# Antibody Fv variants against a DUF982 domain-containing protein from Rhizobiaceae

Target sequence: MNTTIWDANVEVKKECVDHFDVIRNPREALAYLLSQWPEGKGASHANAKRACLGALAGTNTNAEARAAFEFAAREAGILRRN

Starting Fv, numbered sequentially along each chain: VH: QVQLQESGPGLVKPSETLSLTCTVSGFSLDDAFLHWVRQAPGKGLEWLGVILYDGLTNYNTPFTSRLTISVDTSKNQFSLKLSSVTAADTAVYYCARSDVTYNVHWGQGTLVTVSS VL: EIVLTQSPDFQSVTPKEKVTITCRASQSVGNNLHWYQQKPDQSPKLLIKHASTLQSGIPSRFSGSGSGTDFTLTINSLEAEDAATYYCQQSESTPFTFGQGTKLEIK

Co-folded model of the target and the binder:
């Protein structure tokens, strides 16, 4: 299911505040990529968008979308570290 | 202003290939799901498949062997080819575009008749 | 594949009455369930997206509710122009599917 909860959620930092959003599936990830991404979007952002779109369209796995989103969030400096 | 317009032959002979093109204006293709949907006369709506801007496709199960959807982003077009058609493929064919927040736009539809 | 089953298939209704159409999904679609109106020789027209979000330009007599597997489209005070066929459609997972349709006629 392309909205099935990921095994491990991805937590991302809101810009300019000390709060974290919990991203649980490709649909939420894509909404975040399109509307809440910091400036300086690059190749990892584009790859994450494509992977999340693909998960919603059934052309990519949920795991692929999660991995691409997590990588893009890490490169953008917004990924929460444990 | 977002617009979608189907074009192609309205009559196709049995066993041949049905070919349609959808021309899209008024928005970017890179955030879009590009769909083909059909409706046989007097029947319900049937989703045929989707294509993404990079050419990745997903087809409804009955059509996986006969259906090809392709996209040409330089022309803002995507197309449908359905091979080996029979009278059962007679329908109004719609193209549609949706995005991740379910903003959706439909073409006006084009009737394709499969007849000898 | 997620099957959407609408009820009823057909309904003849007196103007000003309340109309309820249901859509049942064979598995959960979350809130990724949408309602369309289609009049003869026209493209489908989106009424409600994400179960309950009324689209711009659609009269407020239309409303939607539900989540998961059971969804309802309600027309609170039927108008003559509401005679049409209504479809639910899910965008949760491919293949995206439509309900079989509910034809609504005015008595």
């Amino acid at each position: 299911m392309n909205t099935t909860i990921w095994d491990a959620n991805v937590e991302v930092k809101k810009e300019c505040v000390d709060h974290f959003d919990v991203i649980r599936n490709p649909r939420e990830a894509l909404a975040y990529l399109l509307s809440q991404w910091p400036e300086g979007k690059g190749a990892s952002h584009a790859n994450a968008k494509r992977a999340c779109l693909g998960a919603l369209a059934g052309t990519n796995t949920n795991a692929e979308a999660r991995a691409a989103f997590e990588f893009a969030a890490r490169e953008a400096g917004i990924l929460r570290r444990n | 202003q977002v617009q979608l317009q189907e074009s192609g032959p309205g009559l196709v002979k049995p066993s041949e290939t049905l070919s349609l093109t959808c021309t899209v204006s008024g928005f970017s293709l890179d955030d879009a799901f590009l769909h083909w949907v059909r409706q046989a006369p007097g029947k319900g709506l049937e989703w045929l498949g989707v294509i993404l801007y990079d050419g990745l496709t997903n087809y409804n199960t009955p059509f996986t062997s006969r259906l090809t959807i392709s996209v040409d982003t330089s022309k803002n077009q995507f197309s449908l080819k359905l091979s080996s058609v029979t009278a059962a493929d007679t329908a109004v064919y719609y193209c549609a575009r949706s995005d991740v927040t379910y903003n959706v736009h439909w073409g006006q539809g084009t009737l394709v008749t499969v007849s000898s | 594949e997620i099957v959407l089953t609408q009820s009823p298939d057909f309904q003849s209704v007196t103007p000003k009455e309340k109309v309820t159409i249901t859509c049942r999904a064979s598995q959960s679609v979350g809130n990724n369930l949408h309602w369309y109106q289609q009049k003869p020789d026209q493209s489908p027209k989106l009424l409600i997206k994400h179960a309950s979000t009324l689209q711009s330009g659609i009269p407020s007599r239309f409303s939607g509710s539900g989540s998961g597997t059971d969804f309802t489209l309600t027309i609170n005070s039927l108008e003559a122009e509401d005679a049409a066929t209504y479809y639910c459609q899910q965008s949760e997972s491919t293949p995206f599917t439509f309900g079989q349709g509910t034809k609504l006629e005015i008595k």

All structures and outcomes here are computed rather than measured, and real binding may differ.

## VH N58→T

Problem: What does threonine do in place of this CDR-H2 asparagine?

Solution: The modelled interaction gets weaker, and the starting design remains the parent. VH N58 hydrogen-bonds to the backbone of target A57 and G58, whereas the variant cannot be placed reliably. Threonine's polar group may fall short of that backbone.

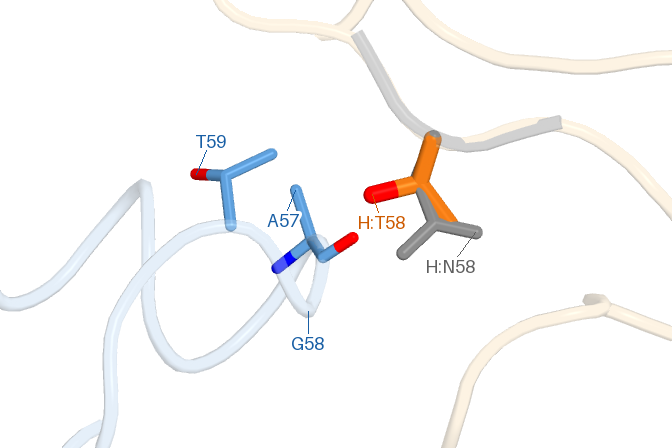
VH N58→T overlaid on the parent's pose near target A57, G58 and T59, with the old side chain gray, the new one orange and target residues blue. Each close-up shows one of several predicted models, with close polar atoms joined by dashes; the text follows the consensus of the predictions, so the two can differ.

## VH F33→W

Problem: How does a larger aromatic ring fare in CDR-H1?

Solution: The calculation disfavors it, so the parent stays. VH F33 rests against target L53, L56 and A57, a nonpolar patch on a helix. Tryptophan yields no dependable binding geometry, suggesting that its double ring is too bulky here.

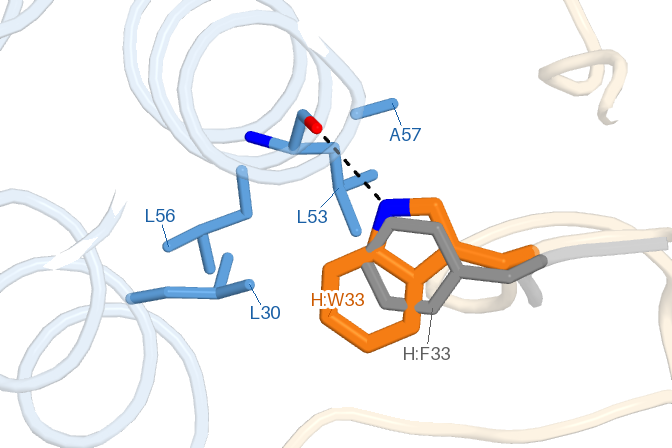
VH F33→W with target L30, L53, L56 and A57.

## VH D54→L

Problem: What follows when a CDR-H2 aspartate becomes leucine?

Solution: The edit is predicted to be damaging and is dropped. VH D54 lies against target R50 and forms a salt bridge with it. The variant's placement is uncertain, plausibly because leucine has no charge to pair with the arginine.

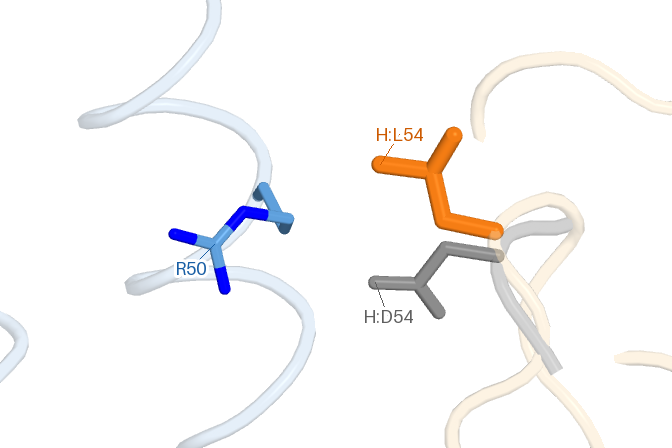
VH D54→L with target R50.

## VH T101→Y

Problem: How does tyrosine compare with threonine in CDR-H3?

Solution: The modelled interaction gets much stronger, and this variant becomes the parent. VH T101 has no consistent contact, but Y101 packs against target A31 and L34. The long aromatic side chain probably covers helical surface that threonine cannot reach. Neighboring VH V100 also gains contact with target R27.

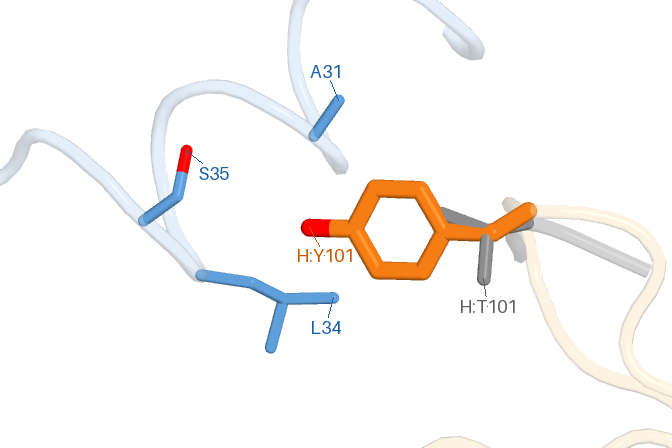
VH T101→Y with target A31, L34 and S35.

## VH F33→L

Problem: What happens when leucine replaces this CDR-H1 ring?

Solution: The edit is computed to be favorable and is carried forward. VH L33 still touches target L53, L56 and A57. VH V100 gains target A31 and L56, and VL N31 gains a hydrogen bond to target R27.

Lost are the VH D31 salt bridge to target K49, VH Y101 packing with target L34, and the VL S91 backbone bond to target R27. The smaller side chain may let the surrounding loops settle into a better overall fit.

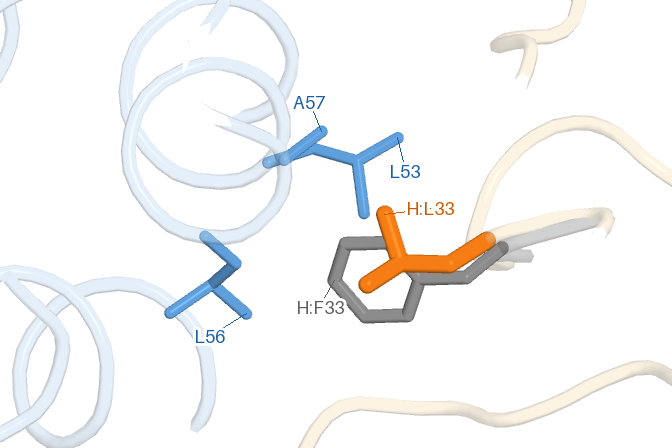
VH F33→L with target L53, L56 and A57.

## VH L33→D

Problem: How does aspartate fare at the same position?

Solution: It is strongly disfavored by the calculation, so leucine stays. VH L33 meets target L53, L56 and A57, while the variant has no reliable docked arrangement. Burying a charge against these nonpolar residues would probably strip away its water without supplying a partner.

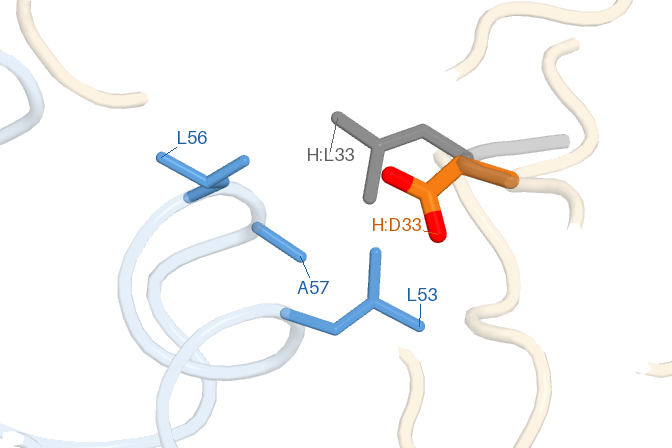
VH L33→D overlaid on the parent's pose near target L53, L56 and A57.

## VH L56→P

Problem: What is the effect of proline in CDR-H2?

Solution: Proline is predicted to be advantageous and joins the parent. Both side chains pack against target T59. Elsewhere, VH Y101 regains target L34 and VL E92 adds a backbone-to-backbone hydrogen bond with target M1, while VL T94 loses its packing with target A57. Proline restricts the backbone and may steady a suitable loop shape.

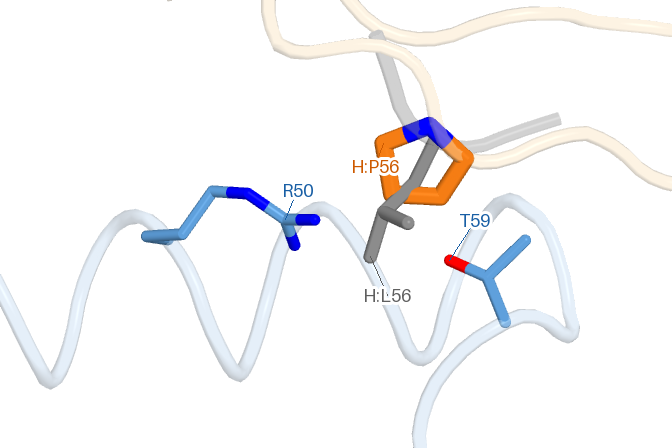
VH L56→P with target R50 and T59.

## VH L33→F

Problem: With CDR-H2 changed, what does returning phenylalanine to CDR-H1 do?

Solution: The modelled interaction weakens, and leucine is retained. Either residue contacts target L53, L56 and A57. With phenylalanine, CDR-L3 gains contacts to target T3, R27 and A57, but VH V100 loses target A31 and L56, and VL N31 loses its bond to target R27. Those same contacts appeared with VH F33→L, which suggests they contribute to leucine's advantage.

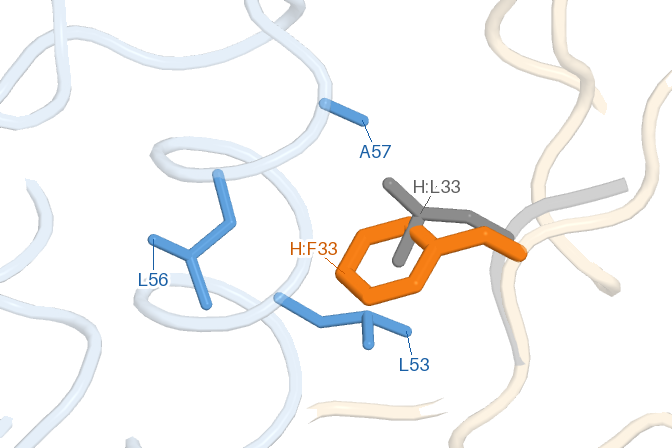
VH L33→F with target L53, L56 and A57.

## VH A32→Y

Problem: Does a large side chain matter at the adjacent CDR-H1 position?

Solution: The prediction is essentially unchanged, and the parent stands. Alanine and tyrosine both only graze target L53, so the ring seems to find little to hold. VL T94 regains target A57 without evident benefit.

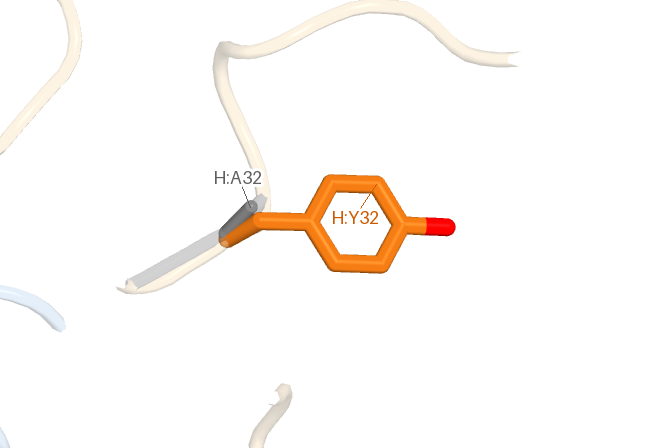
VH A32→Y, with no target residue near enough to be drawn.

## VH D54→R

Problem: What comes of reversing this CDR-H2 charge?

Solution: The reversal is computed to be unfavorable and is not kept. The salt bridge to target R50 disappears, VH R54 finds no lasting partner, and VH Y53 also loses target R50. Like charges may repel, although the result with leucine suggests that losing the acid is itself costly.

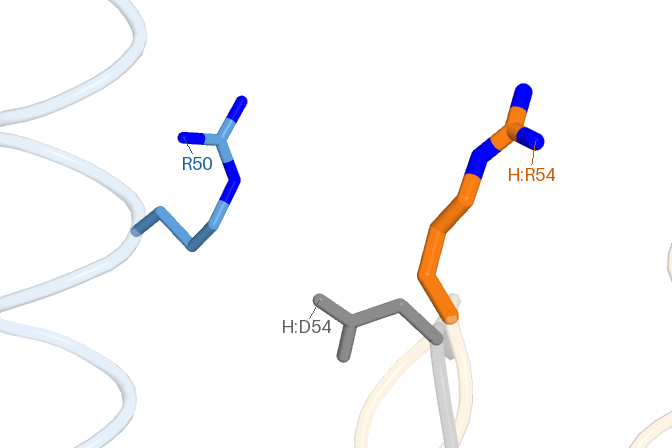
VH D54→R with target R50.

## VL E92→Y

Problem: How does CDR-L3 respond when glutamate becomes tyrosine?

Solution: The edit is predicted to be tolerated, with no gain, so the parent stays. VL E92 hydrogen-bonds along target M1 through T4. Tyrosine instead packs against target T3 and T4 and bonds to T3 through its backbone, while VL S91 loses its bond to target N2. The new contacts may offset the old.

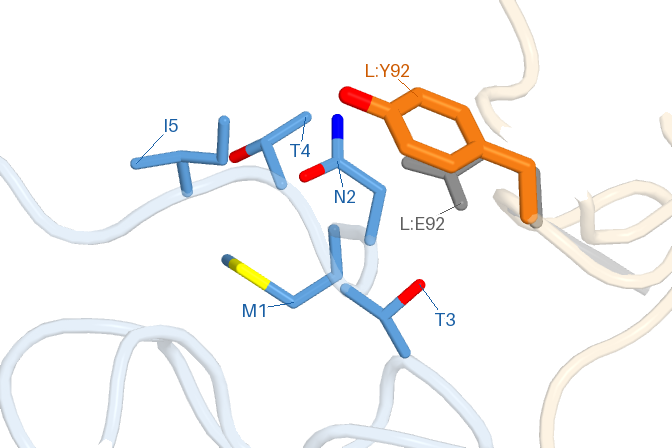
VL E92→Y with target M1, N2, T3, T4 and I5.

## VL S91→D

Problem: What does an added acid do in CDR-L3?

Solution: The computed result is about level, and serine is kept. VL S91's backbone bond to target N2 gives way to a backbone bond and salt bridge with target R27. However, VL N31 loses target R27, VH V100 loses target A31, and VH Y101 loses target L34. These losses may cancel the salt bridge's value.

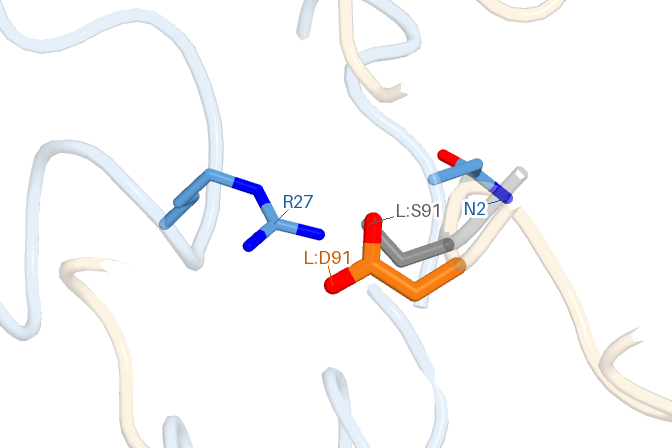
VL S91→D with target N2 and R27.

## VL S91→A

Problem: What if this serine loses its hydroxyl?

Solution: The calculation shows no clear preference, leaving the parent in place. Alanine only brushes target N2, without serine's backbone bond. Hydrogen bonds from VL N32 to target R27 and from VL E92 to the target N2 backbone also go. The contacts do not explain why this costs so little.

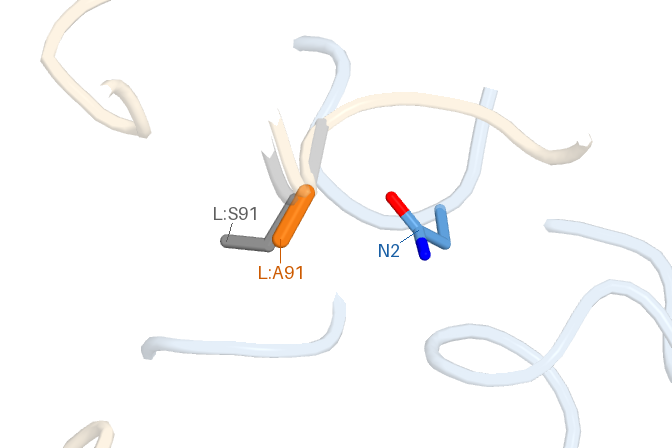
VL S91→A with target N2.

## VL S93→I

Problem: How does a branched nonpolar residue fare further along CDR-L3?

Solution: The modelled interaction holds steady, and the edit is not adopted. VL S93 scarcely reaches target M1, whereas isoleucine packs against it. Meanwhile VH V100 loses target A31, perhaps balancing the gain.

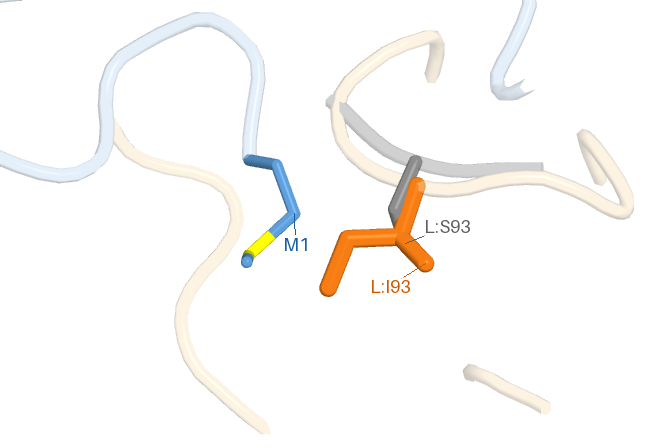
VL S93→I with target M1.

## VL E92→N

Problem: What happens when a shorter, neutral amide replaces the CDR-L3 glutamate?

Solution: Asparagine is computed to do about as well, so the parent is unchanged. Glutamate's network across target M1 through T4 shrinks to hydrogen bonds with T3, and VL S91 loses its bond to target N2. As with tyrosine, the negative charge appears dispensable.

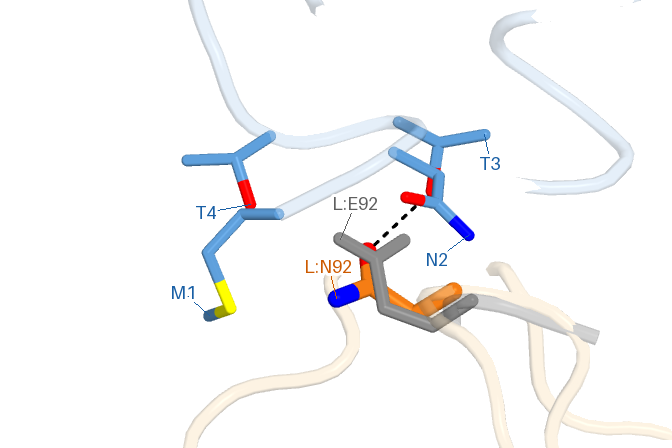
VL E92→N with target M1, N2, T3 and T4.

## VL T94→L

Problem: How does leucine compare with this CDR-L3 threonine?

Solution: It is disfavored by the calculation and set aside. VL T94 only skims target A57 and G58. Leucine packs against target A57, and VL S93 gains target M1, but VL N31 and N32 lose their bonds to target R27 and VH Y101 loses target L34. The extra bulk may shift the Fv away from more useful contacts.

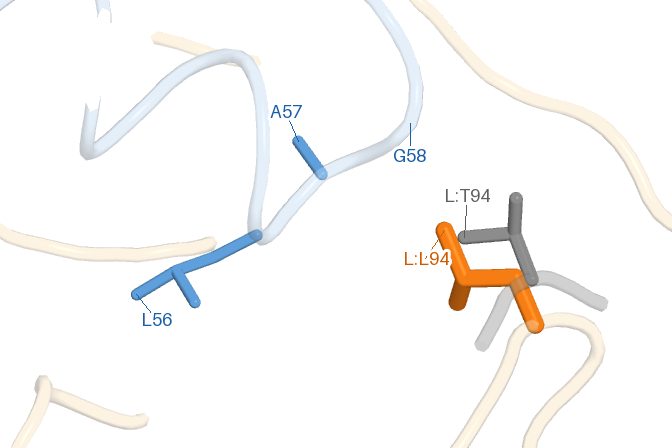
VL T94→L with target L56, A57 and G58.

## VL S93→M

Problem: What does a flexible methionine do in CDR-L3?

Solution: It is predicted to be tolerated without advantage, and serine remains. Methionine turns a glancing contact with target M1 into packing, while VL E92 loses hydrogen bonds to target M1 and N2. As with isoleucine, covering target M1 seems to bring no net gain.

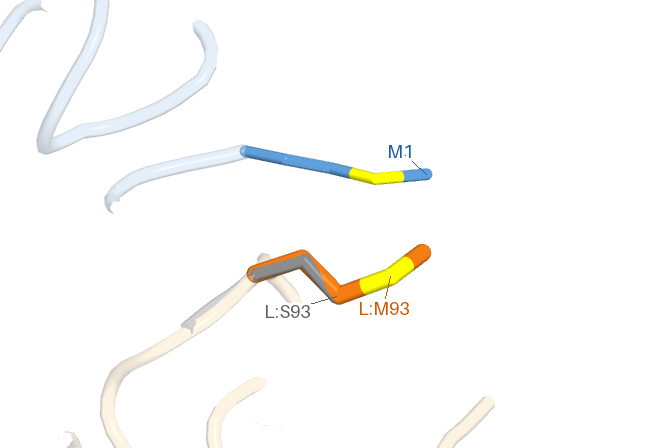
VL S93→M with target M1.

## VH F33→L/L56→P/T101→Y

The best design in the series carries these three edits. Its modelled interaction is much stronger than that of the start, and its interface is predicted with confidence.

Final sequence: VH: QVQLQESGPGLVKPSETLSLTCTVSGFSLDDALLHWVRQAPGKGLEWLGVILYDGPTNYNTPFTSRLTISVDTSKNQFSLKLSSVTAADTAVYYCARSDVYYNVHWGQGTLVTVSS VL: EIVLTQSPDFQSVTPKEKVTITCRASQSVGNNLHWYQQKPDQSPKLLIKHASTLQSGIPSRFSGSGSGTDFTLTINSLEAEDAATYYCQQSESTPFTFGQGTKLEIK

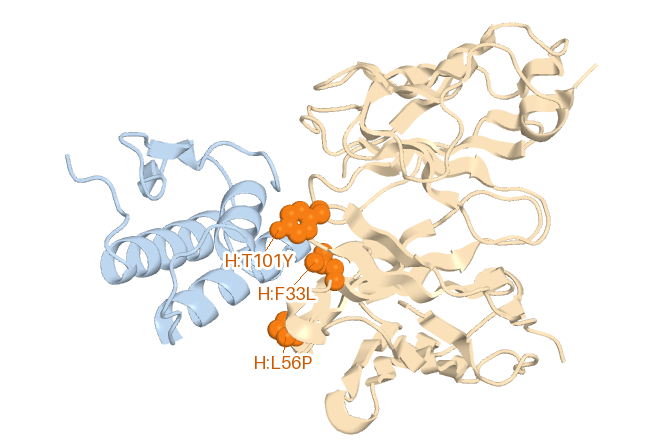
The whole final complex, with the target pale blue, the binder pale orange and side chains that differ from the start as orange spheres.

## What the predictions favor against this target

The predictions favor well-fitted packing against the target's helices. Tyrosine at VH 101, against target A31 and L34, gives the largest predicted gain, beside the nonpolar VH V100. At VH 33, leucine suits target L53, L56 and A57 better than an aromatic ring and far better than aspartate.

In CDR-H2, they favor aspartate at VH 54 for target R50, proline at VH 56 beside target T59, and asparagine at VH 58 for the backbone of target A57 and G58. VH 32 and VL 91 to 93 accept the substitutions tried, without predicted benefit.

The calculations argue against aromatic bulk or an acid at VH 33, removing the acid at VH 54, threonine at VH 58, and leucine in place of the smaller threonine at VL 94. A new local contact needs weighing against whatever the rest of the interface gives up.